# A nanobody against the molybdopterin synthase sulfur carrier subunit

The nanobody covered a patch of β-sheet on the bacterial molybdopterin synthase sulfur carrier subunit, together with neighbouring loops and the C-terminal tail. This surface mixed exposed nonpolar side chains with polar and charged ones.

Target sequence: MKVQLRYFASIREALGTGSEALDTQARTLAELRAELVARGGAYAEALAPGNSVRVALNQTMSDETAVLSEGAEVGFFPPVTGG

Starting nanobody: QGQLVESGGGLVQPGGSLRLSCADAGSDFQLYVLAWYRQAPGKERELVARINMFESTEYADFVKGRFTISRDNAKSTLYLQMNSLKPEDTAMYYCARIDPFRKPKEFYWGQGTRVTVSA

Predicted starting complex, target first:
């Protein structure tokens, strides 16, 4: 399936891009995050399972159990620091 | 915490235009839902426009295409372009930021900028 990825703030800075289109076999947000981590490098560091990464699916705040659909937009956000 | 500082208000004739700005002195601007609210004397504060982190927008019915909300994440600034202003638009205008992941939702408000529309 094809998905649209958006990366925000420190994640965007670490990856050097704010967006990408991806063909994936992942069925859930958790599987998608694991696929991105498997790329290694900045992806593994920024999206590591131990990091407090917040996710959105189709502009709705979500969790990693959510199921992906064709053309889904997925956002990855770091936690806010509160100023 | 970082402060929200509104500017751009003033006195304008009906039919005129103003551009409001809201500068966020804090960090993490791009991680928030942002909004403009207004409050006229003797009335409750009401939503004018909202913009999320994906730049998707929502407008109150009374806006009727006259106002445009936008955000510039590089400058940490929220804008409201107000055209075709009417006397009914006279109010104190507030910017707000909301962390959409926080439950319950909590608004952080600016101090407001006054808009007066009169002949």
């Amino acid at each position: 399936m094809k998905v649209q990825l958006r990366y925000f703030a420190s994640i965007r800075e670490a990856l050097g891009t704010g967006s990408e289109a991806l063909d994936t076999q992942a069925r859930t947000l958790a599987e998608l995050r694991a696929e991105l981590v498997a790329r290694g490098g900045a992806y593994a560091e920024a999206l590591a399972p131990g990091n407090s990464v917040r996710v959105a699916l189709n502009q709705t705040m979500s969790d990693e159990t959510a199921v992906l659909s064709e053309g889904a937009e997925v956002g990855f956000f770091p936690p806010v620091t509160g100023g | 915490q970082g402060q929200l500082v509104e500017s751009g208000g003033g006195l304008v004739q009906p039919g005129g235009s103003l551009r409001l700005s809201c500068a966020d002195a804090g960090s993490d601007f791009q991680l928030y839902v942002l909004a403009w609210y207004r409050q006229a004397p003797g009335k409750e504060r009401e939503l004018v426009a909202r913009i999320n982190m994906f730049e998707s927008t929502e407008y109150a019915d009374f806006v009727k295409g006259r106002f445009t909300i936008s955000r510039d994440n590089a400058k940490s600034t929220l804008y409201l372009q107000m055209n075709s202003l009417k006397p009914e638009d006279t109010a104190m205008y507030y910017c707000a930021r909301i962390d959409p992941f926080r439950k319950p939702k909590e608004f952080y408000w600016g101090q407001g900028t006054r808009v007066t529309v009169s002949a």

At the start, the binder's CDR1 loop lay against target Ala9 and the tail around Val80. CDR2 covered target Phe8, Gln59 and Phe77, while CDR3 reached target Arg54 and Met61. Numbering is sequential along each chain and follows no antibody scheme.

All structures and binding changes came from computational modelling rather than measurement. Each round mutated the reference, meaning the best binder so far, and was compared with it.

## 1. Positions 30 and 53

Gln30→Glu/Met53→Pro gave a better predicted binder. In CDR1, Glu30 kept the glutamine's packing and hydrogen bond with target Ala9, and it added contact with target Phe8 and a salt bridge to target Arg12, which a neutral amide could not form. In CDR2, Pro53 stayed against target Phe77 but exchanged target Met61 for Phe8.

The charge pair was a plausible source of the gain, although neither mutation was tested alone. Both entered the reference.

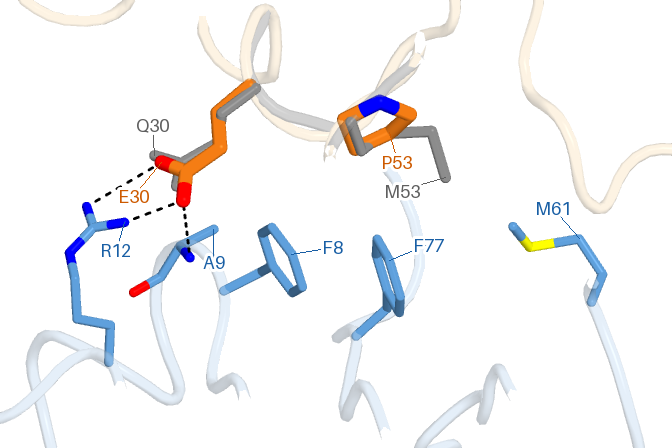
Gln30→Glu/Met53→Pro, with old side chains in gray, new ones in orange, and target Phe8, Ala9, Arg12, Met61 and Phe77 in blue. Here and below, any dashes link polar atoms that lie close in one sampled model; only those that persist from model to model count as bonds in the text.

## 2. Position 98

Ile98→Tyr seemed to help modelled binding and was carried forward. Neither side chain at this CDR3 position touched the target consistently, so the contacts did not explain the improvement.

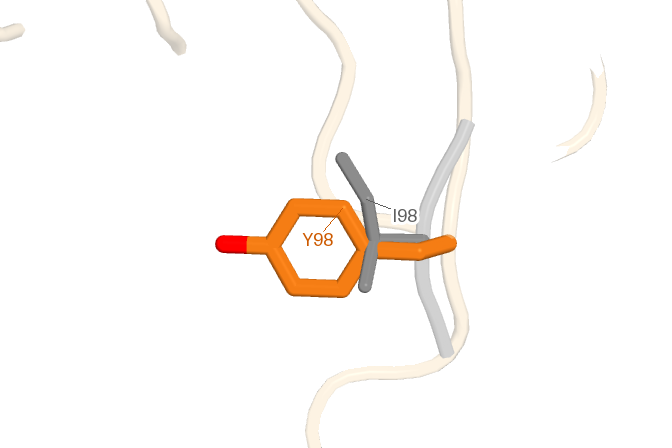
Ile98→Tyr, with no target residue near enough to be drawn.

## 3. Position 54

For predicted binding, Phe54→Gln was very harmful. The CDR2 phenylalanine had lain across target Arg6, Phe8, Ala56, Gln59, Glu73, Gly75 and Phe77. Of these, glutamine reached only Phe8, Gln59 and Phe77. A flexible, polar side chain probably covered this part of the sheet less well than a broad, flat ring. The reference kept Phe54.

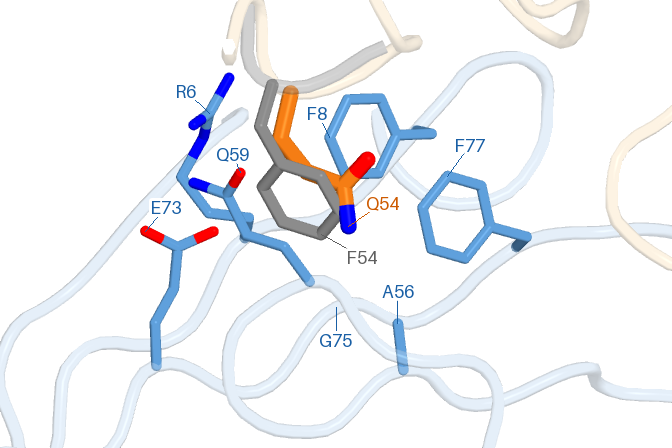
Phe54→Gln among target Arg6, Phe8, Gln59, Glu73 and Phe77.

## 4. Positions 53, 54 and 56

Pro53→Met/Phe54→Tyr/Ser56→Thr produced a better binder in the model. The restored Met53 regained target Met61 while still touching target Phe8 and Phe77. Tyr54 preserved the ring and most of its partners, losing target Ala56 and Gly75. Thr56 hydrogen-bonded to target Gln59 as serine had, and binder Glu30 lost its contact with target Phe8.

Methionine's longer reach may have filled the nonpolar patch better, but the gain could not be assigned to one mutation. All three joined the reference.

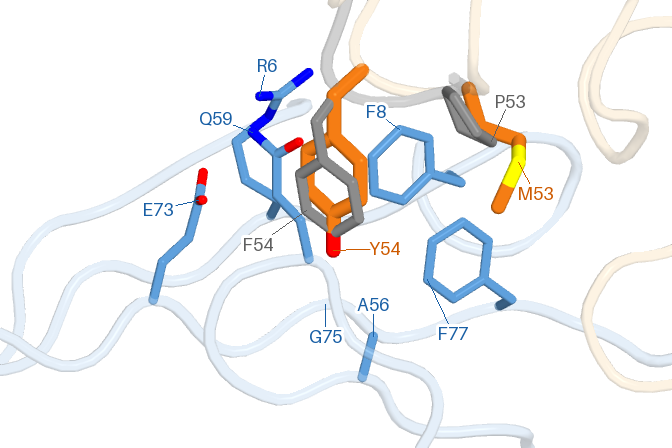
Phe54→Tyr and Pro53→Met near target Arg6, Phe8, Gln59 and Phe77.

## 5. Positions 27, 54 and 100

Ser27→Leu/Tyr54→His/Pro100→Val appeared to hurt predicted binding badly and was dropped. The model could not place this variant reliably, leaving only the old contacts to reason from. Binder Ser27 had merely grazed the target's tail, whereas Tyr54 had covered the sheet and Pro100 had rested on target Met61. Histidine's smaller, more polar ring or the loss of proline's rigidity could have been responsible.

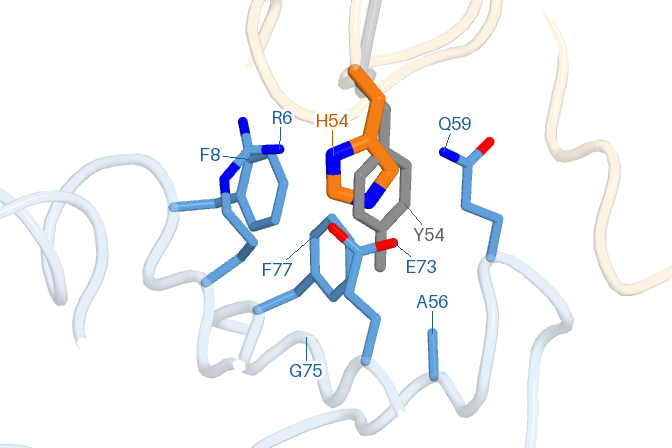
Tyr54→His, overlaid on the reference pose, with target Arg6, Phe8, Gln59 and Phe77.

## 6. Positions 28, 100 and 101

For computed binding, Asp28→His/Pro100→Ile/Phe101→Val was severely detrimental, and the reference stood. No dependable complex emerged. Binder Asp28 had hydrogen-bonded to target Thr81 and Gly82, while Phe101 had nestled against target Arg54, Val55, Met61 and Phe77. Valine was probably too short to span that surface, though the changes at 28 and 100 could also have contributed.

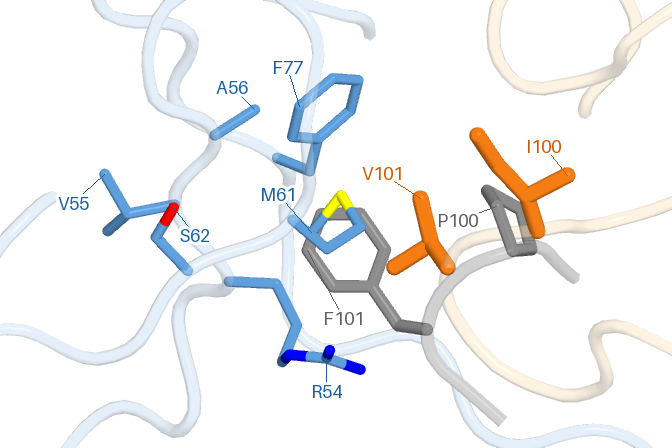
Phe101→Val and Pro100→Ile beside target Arg54, Val55, Met61 and Phe77.

## 7. Position 53

Met53→Asp made a far worse predicted binder and was rejected. Its position on the target was uncertain. Methionine had sat among target Phe8, Met61 and Phe77, and proline, also nonpolar, had been tolerated earlier. This single mutation suggested that the patch disfavoured a carboxylate, which is costly to remove from water without a polar partner.

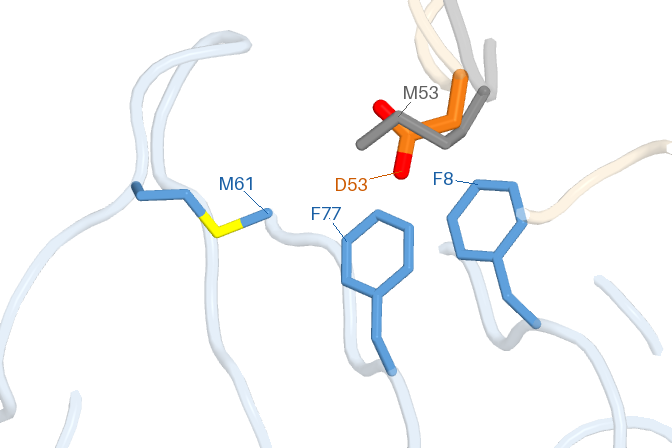
Met53→Asp with target Phe8, Met61 and Phe77.

## 8. Positions 54 and 101

Tyr54→Leu/Phe101→Leu seemed to weaken modelled binding greatly, so the reference kept both rings. Each had touched target Phe77, one from CDR2 and one from CDR3, and the variant had no convincing binding mode. Since leucine is also hydrophobic, size and flat shape probably mattered at one or both positions.

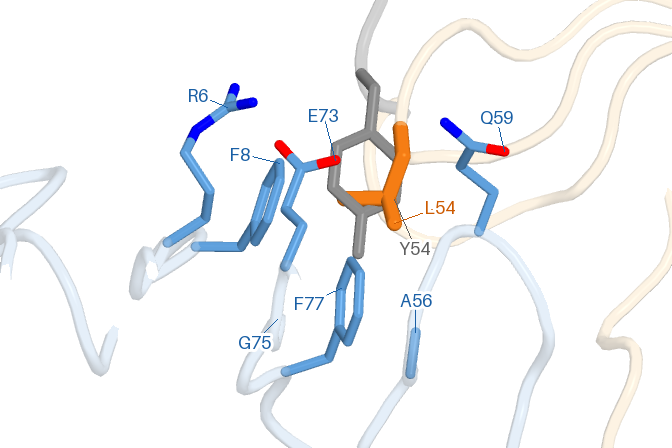
Tyr54→Leu facing target Arg6, Phe8, Gln59 and Phe77.

## 9. Positions 28, 54 and 56

For expected affinity, Asp28→Phe/Tyr54→Ser/Thr56→His was very damaging and was set aside. The new contacts could not be established. Phenylalanine lacked the oxygens aspartate offered to the target's tail, serine removed the ring over the sheet, and histidine replaced a hydrogen-bond partner of target Gln59. Any of these might have contributed.

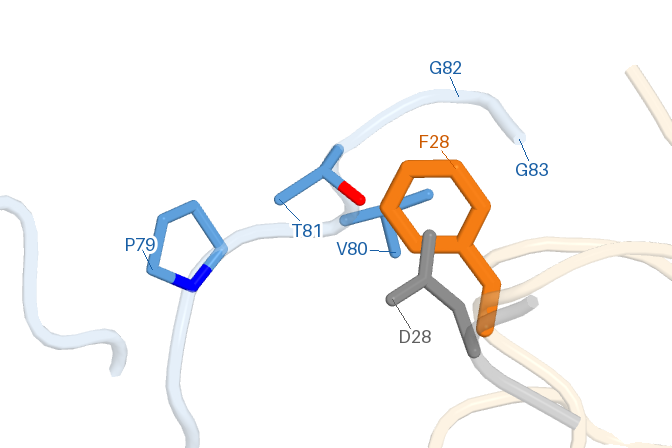
Asp28→Phe, overlaid on the reference pose, along target Pro79 to Gly83.

## 10. Positions 56 and 100

Thr56→Ser/Pro100→Ala yielded a much poorer binder by prediction, with no trustworthy placement, and was not kept. Serine at 56 had bonded to target Gln59 in earlier references, so suspicion fell on Ala100, although it was not tested alone. Besides touching target Met61, the proline may have held CDR3 in shape by restricting its backbone.

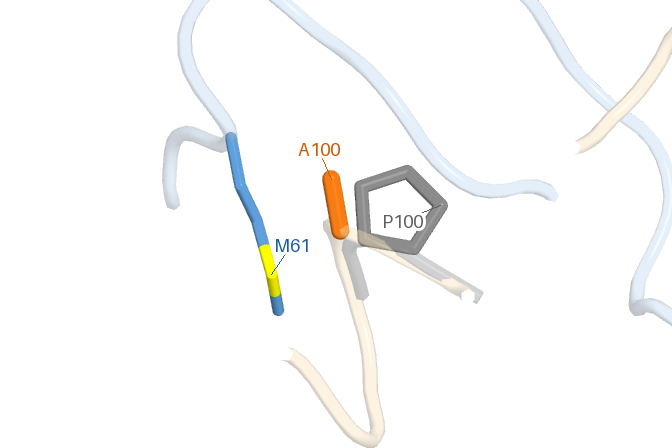
Pro100→Ala next to target Met61.

## 11. Positions 27, 30 and 32

Ser27→Gln/Glu30→Trp/Tyr32→Phe appeared to cut computed binding sharply, and the reference stayed. The model settled on no clear complex for this CDR1 variant. Bulky, uncharged tryptophan could not reproduce the salt bridge to target Arg12, which offered one explanation. Binder Tyr32, which had leaned on target Val80, also lost its hydroxyl, and the effects could not be separated.

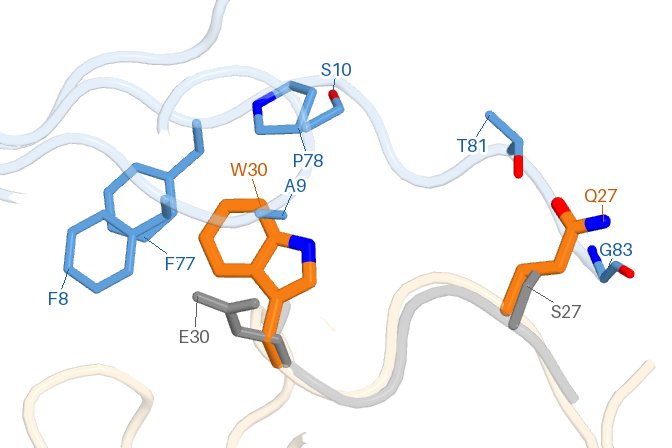
Glu30→Trp and Ser27→Gln, overlaid on the reference pose, near target Phe8, Ala9, Pro78 and Thr81.

## 12. Positions 54, 56 and 101

For binding in the model, Tyr54→Thr/Thr56→Ser/Phe101→Tyr was highly unfavourable and was discarded. Thr54 still touched target Phe8 and Gln59, bonding to the latter through its backbone, but lost target Arg6, Glu73 and Phe77. Ser56 scarcely reached target Gln59. Tyr101 retained target Arg54 and Met61 and hydrogen-bonded to the backbone of target Val55, but it too lost target Phe77. The new hydrogen bonds apparently did not repay the lost packing.

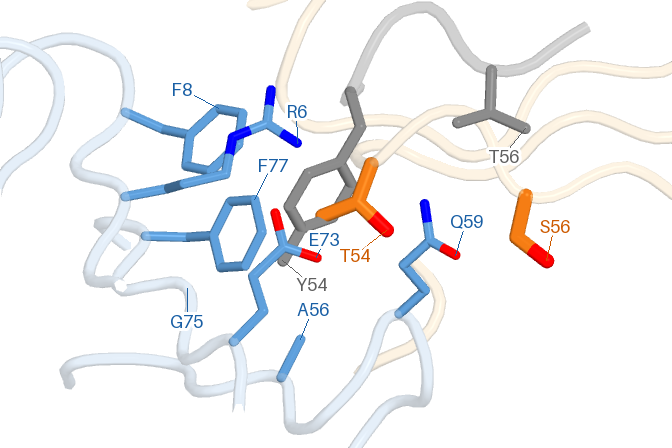
Tyr54→Thr and Thr56→Ser with target Arg6, Phe8, Gln59 and Phe77.

## 13. Positions 31, 54 and 100

Leu31→Ala/Tyr54→Phe/Pro100→Glu gave a far weaker predicted binder, of uncertain orientation, and the reference held. Phe54 had served in earlier references, making the other mutations likelier causes. Alanine shortened a side chain that had bridged target Ala9, Pro78 and Val80, while glutamate put a charge where proline had met target Met61.

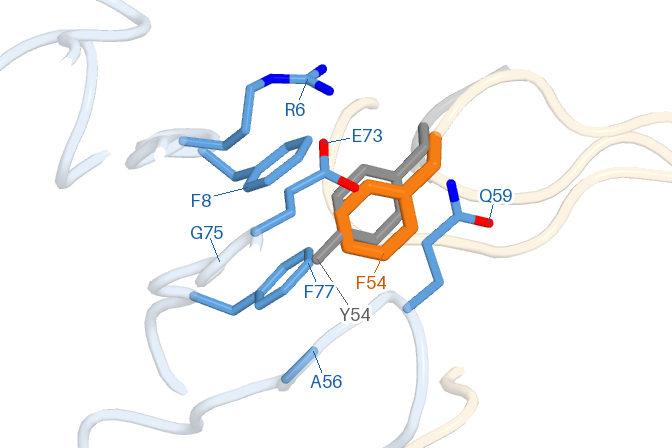
Tyr54→Phe beside target Arg6, Phe8, Glu73 and Phe77.

## 14. Positions 30, 54 and 100

Glu30→Phe/Tyr54→Asn/Pro100→Leu seemed to impair predicted binding severely and was not adopted. No reliable interface was found. The variant gave up the charge facing target Arg12, the ring on the sheet and the proline beside target Met61, so the cause could have lain in any of the three loops.

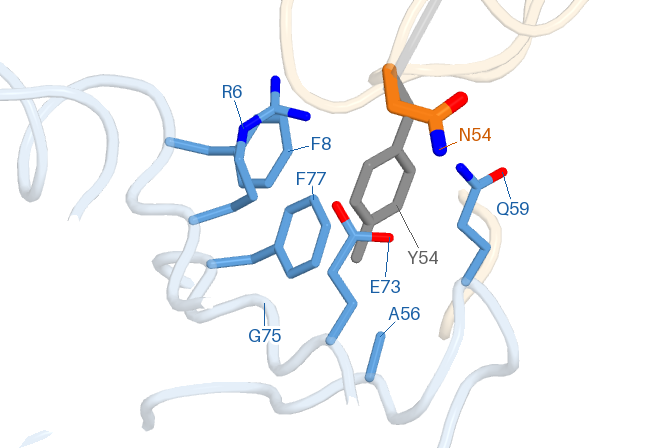
Tyr54→Asn, overlaid on the reference pose, with target Arg6, Phe8, Gln59 and Phe77.

## 15. Positions 27, 28 and 31

For modelled affinity, Ser27→Asn/Asp28→Ser/Leu31→Gly was very costly, and the reference was unchanged. The variant could not be positioned with confidence. Binder Asp28 and Leu31 had both touched target Val80, so shortening one side chain and deleting the other plausibly loosened the hold on the tail. Glycine may also have made CDR1 more flexible.

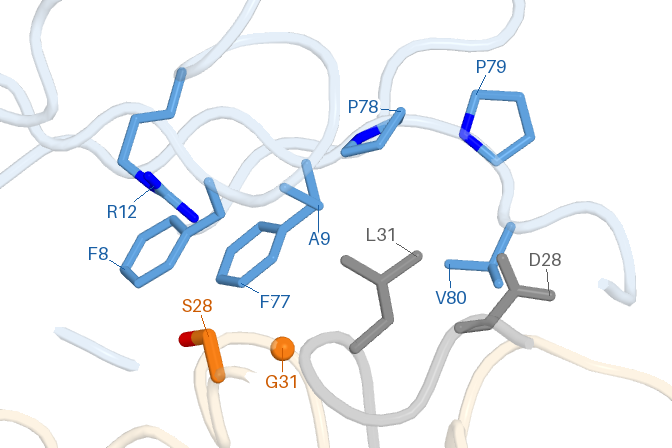
Leu31→Gly and Asp28→Ser near target Ala9, Pro78, Pro79 and Val80.

## 16. Position 54

Tyr54→Ser resulted in a much worse computed binder, without a well-defined complex, and was rejected. Serine offered a hydroxyl but no ring to lay against target Phe8 and Phe77. Together with round 3, this single mutation pointed to broad aromatic packing as the role of position 54.

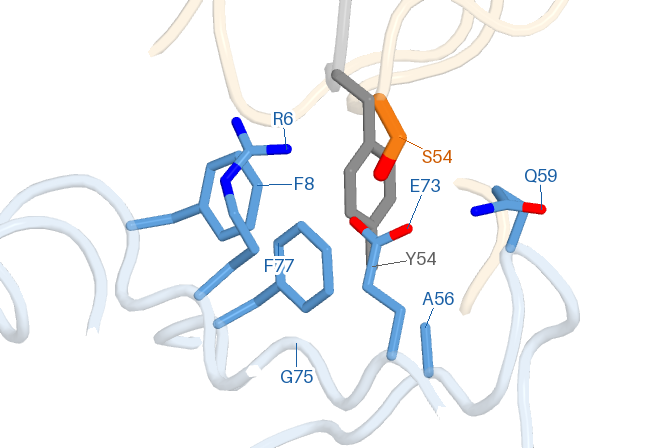
Tyr54→Ser among target Arg6, Phe8, Gln59, Glu73 and Phe77.

## What this target wanted from a binder

The best design was the reference from round 4, carrying Gln30→Glu/Phe54→Tyr/Ser56→Thr/Ile98→Tyr. It was predicted to bind far better than the start, with moderate confidence in its modelled interface.

Final nanobody: QGQLVESGGGLVQPGGSLRLSCADAGSDFELYVLAWYRQAPGKERELVARINMYETTEYADFVKGRFTISRDNAKSTLYLQMNSLKPEDTAMYYCARYDPFRKPKEFYWGQGTRVTVSA

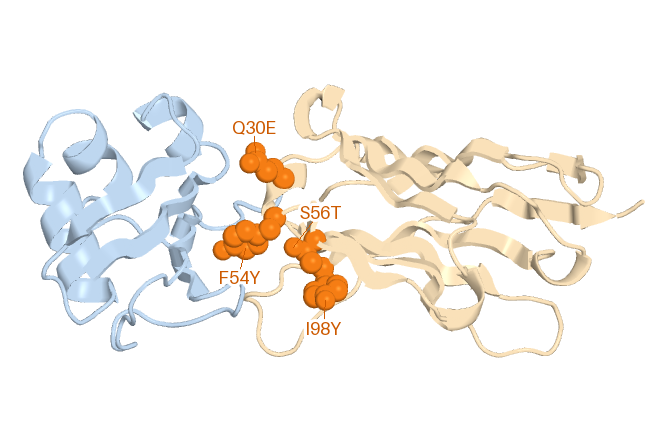
The final complex, with the target in pale blue, the binder in pale orange and side chains differing from the start as orange spheres.

The predictions favoured a nonpolar core over target Phe8, Met61 and Phe77, built from tyrosine or phenylalanine at binder position 54, methionine or proline at 53, and Pro100 with Phe101. Around it, the preferred design set Glu30 against target Arg12, Asn52 and Thr56 against target Gln59, and Asp28, Leu31, Tyr32 and Asp99 along the target's tail. Binder Tyr98 was also favoured, for reasons the contacts did not reveal.

The clearest things to avoid, judging by single mutations, were a polar side chain without a ring at 54 and a negative charge at 53. The predictions also disfavoured replacing binder Asp28, Glu30, Leu31, Pro100 or Phe101, although that evidence came only from combined mutations.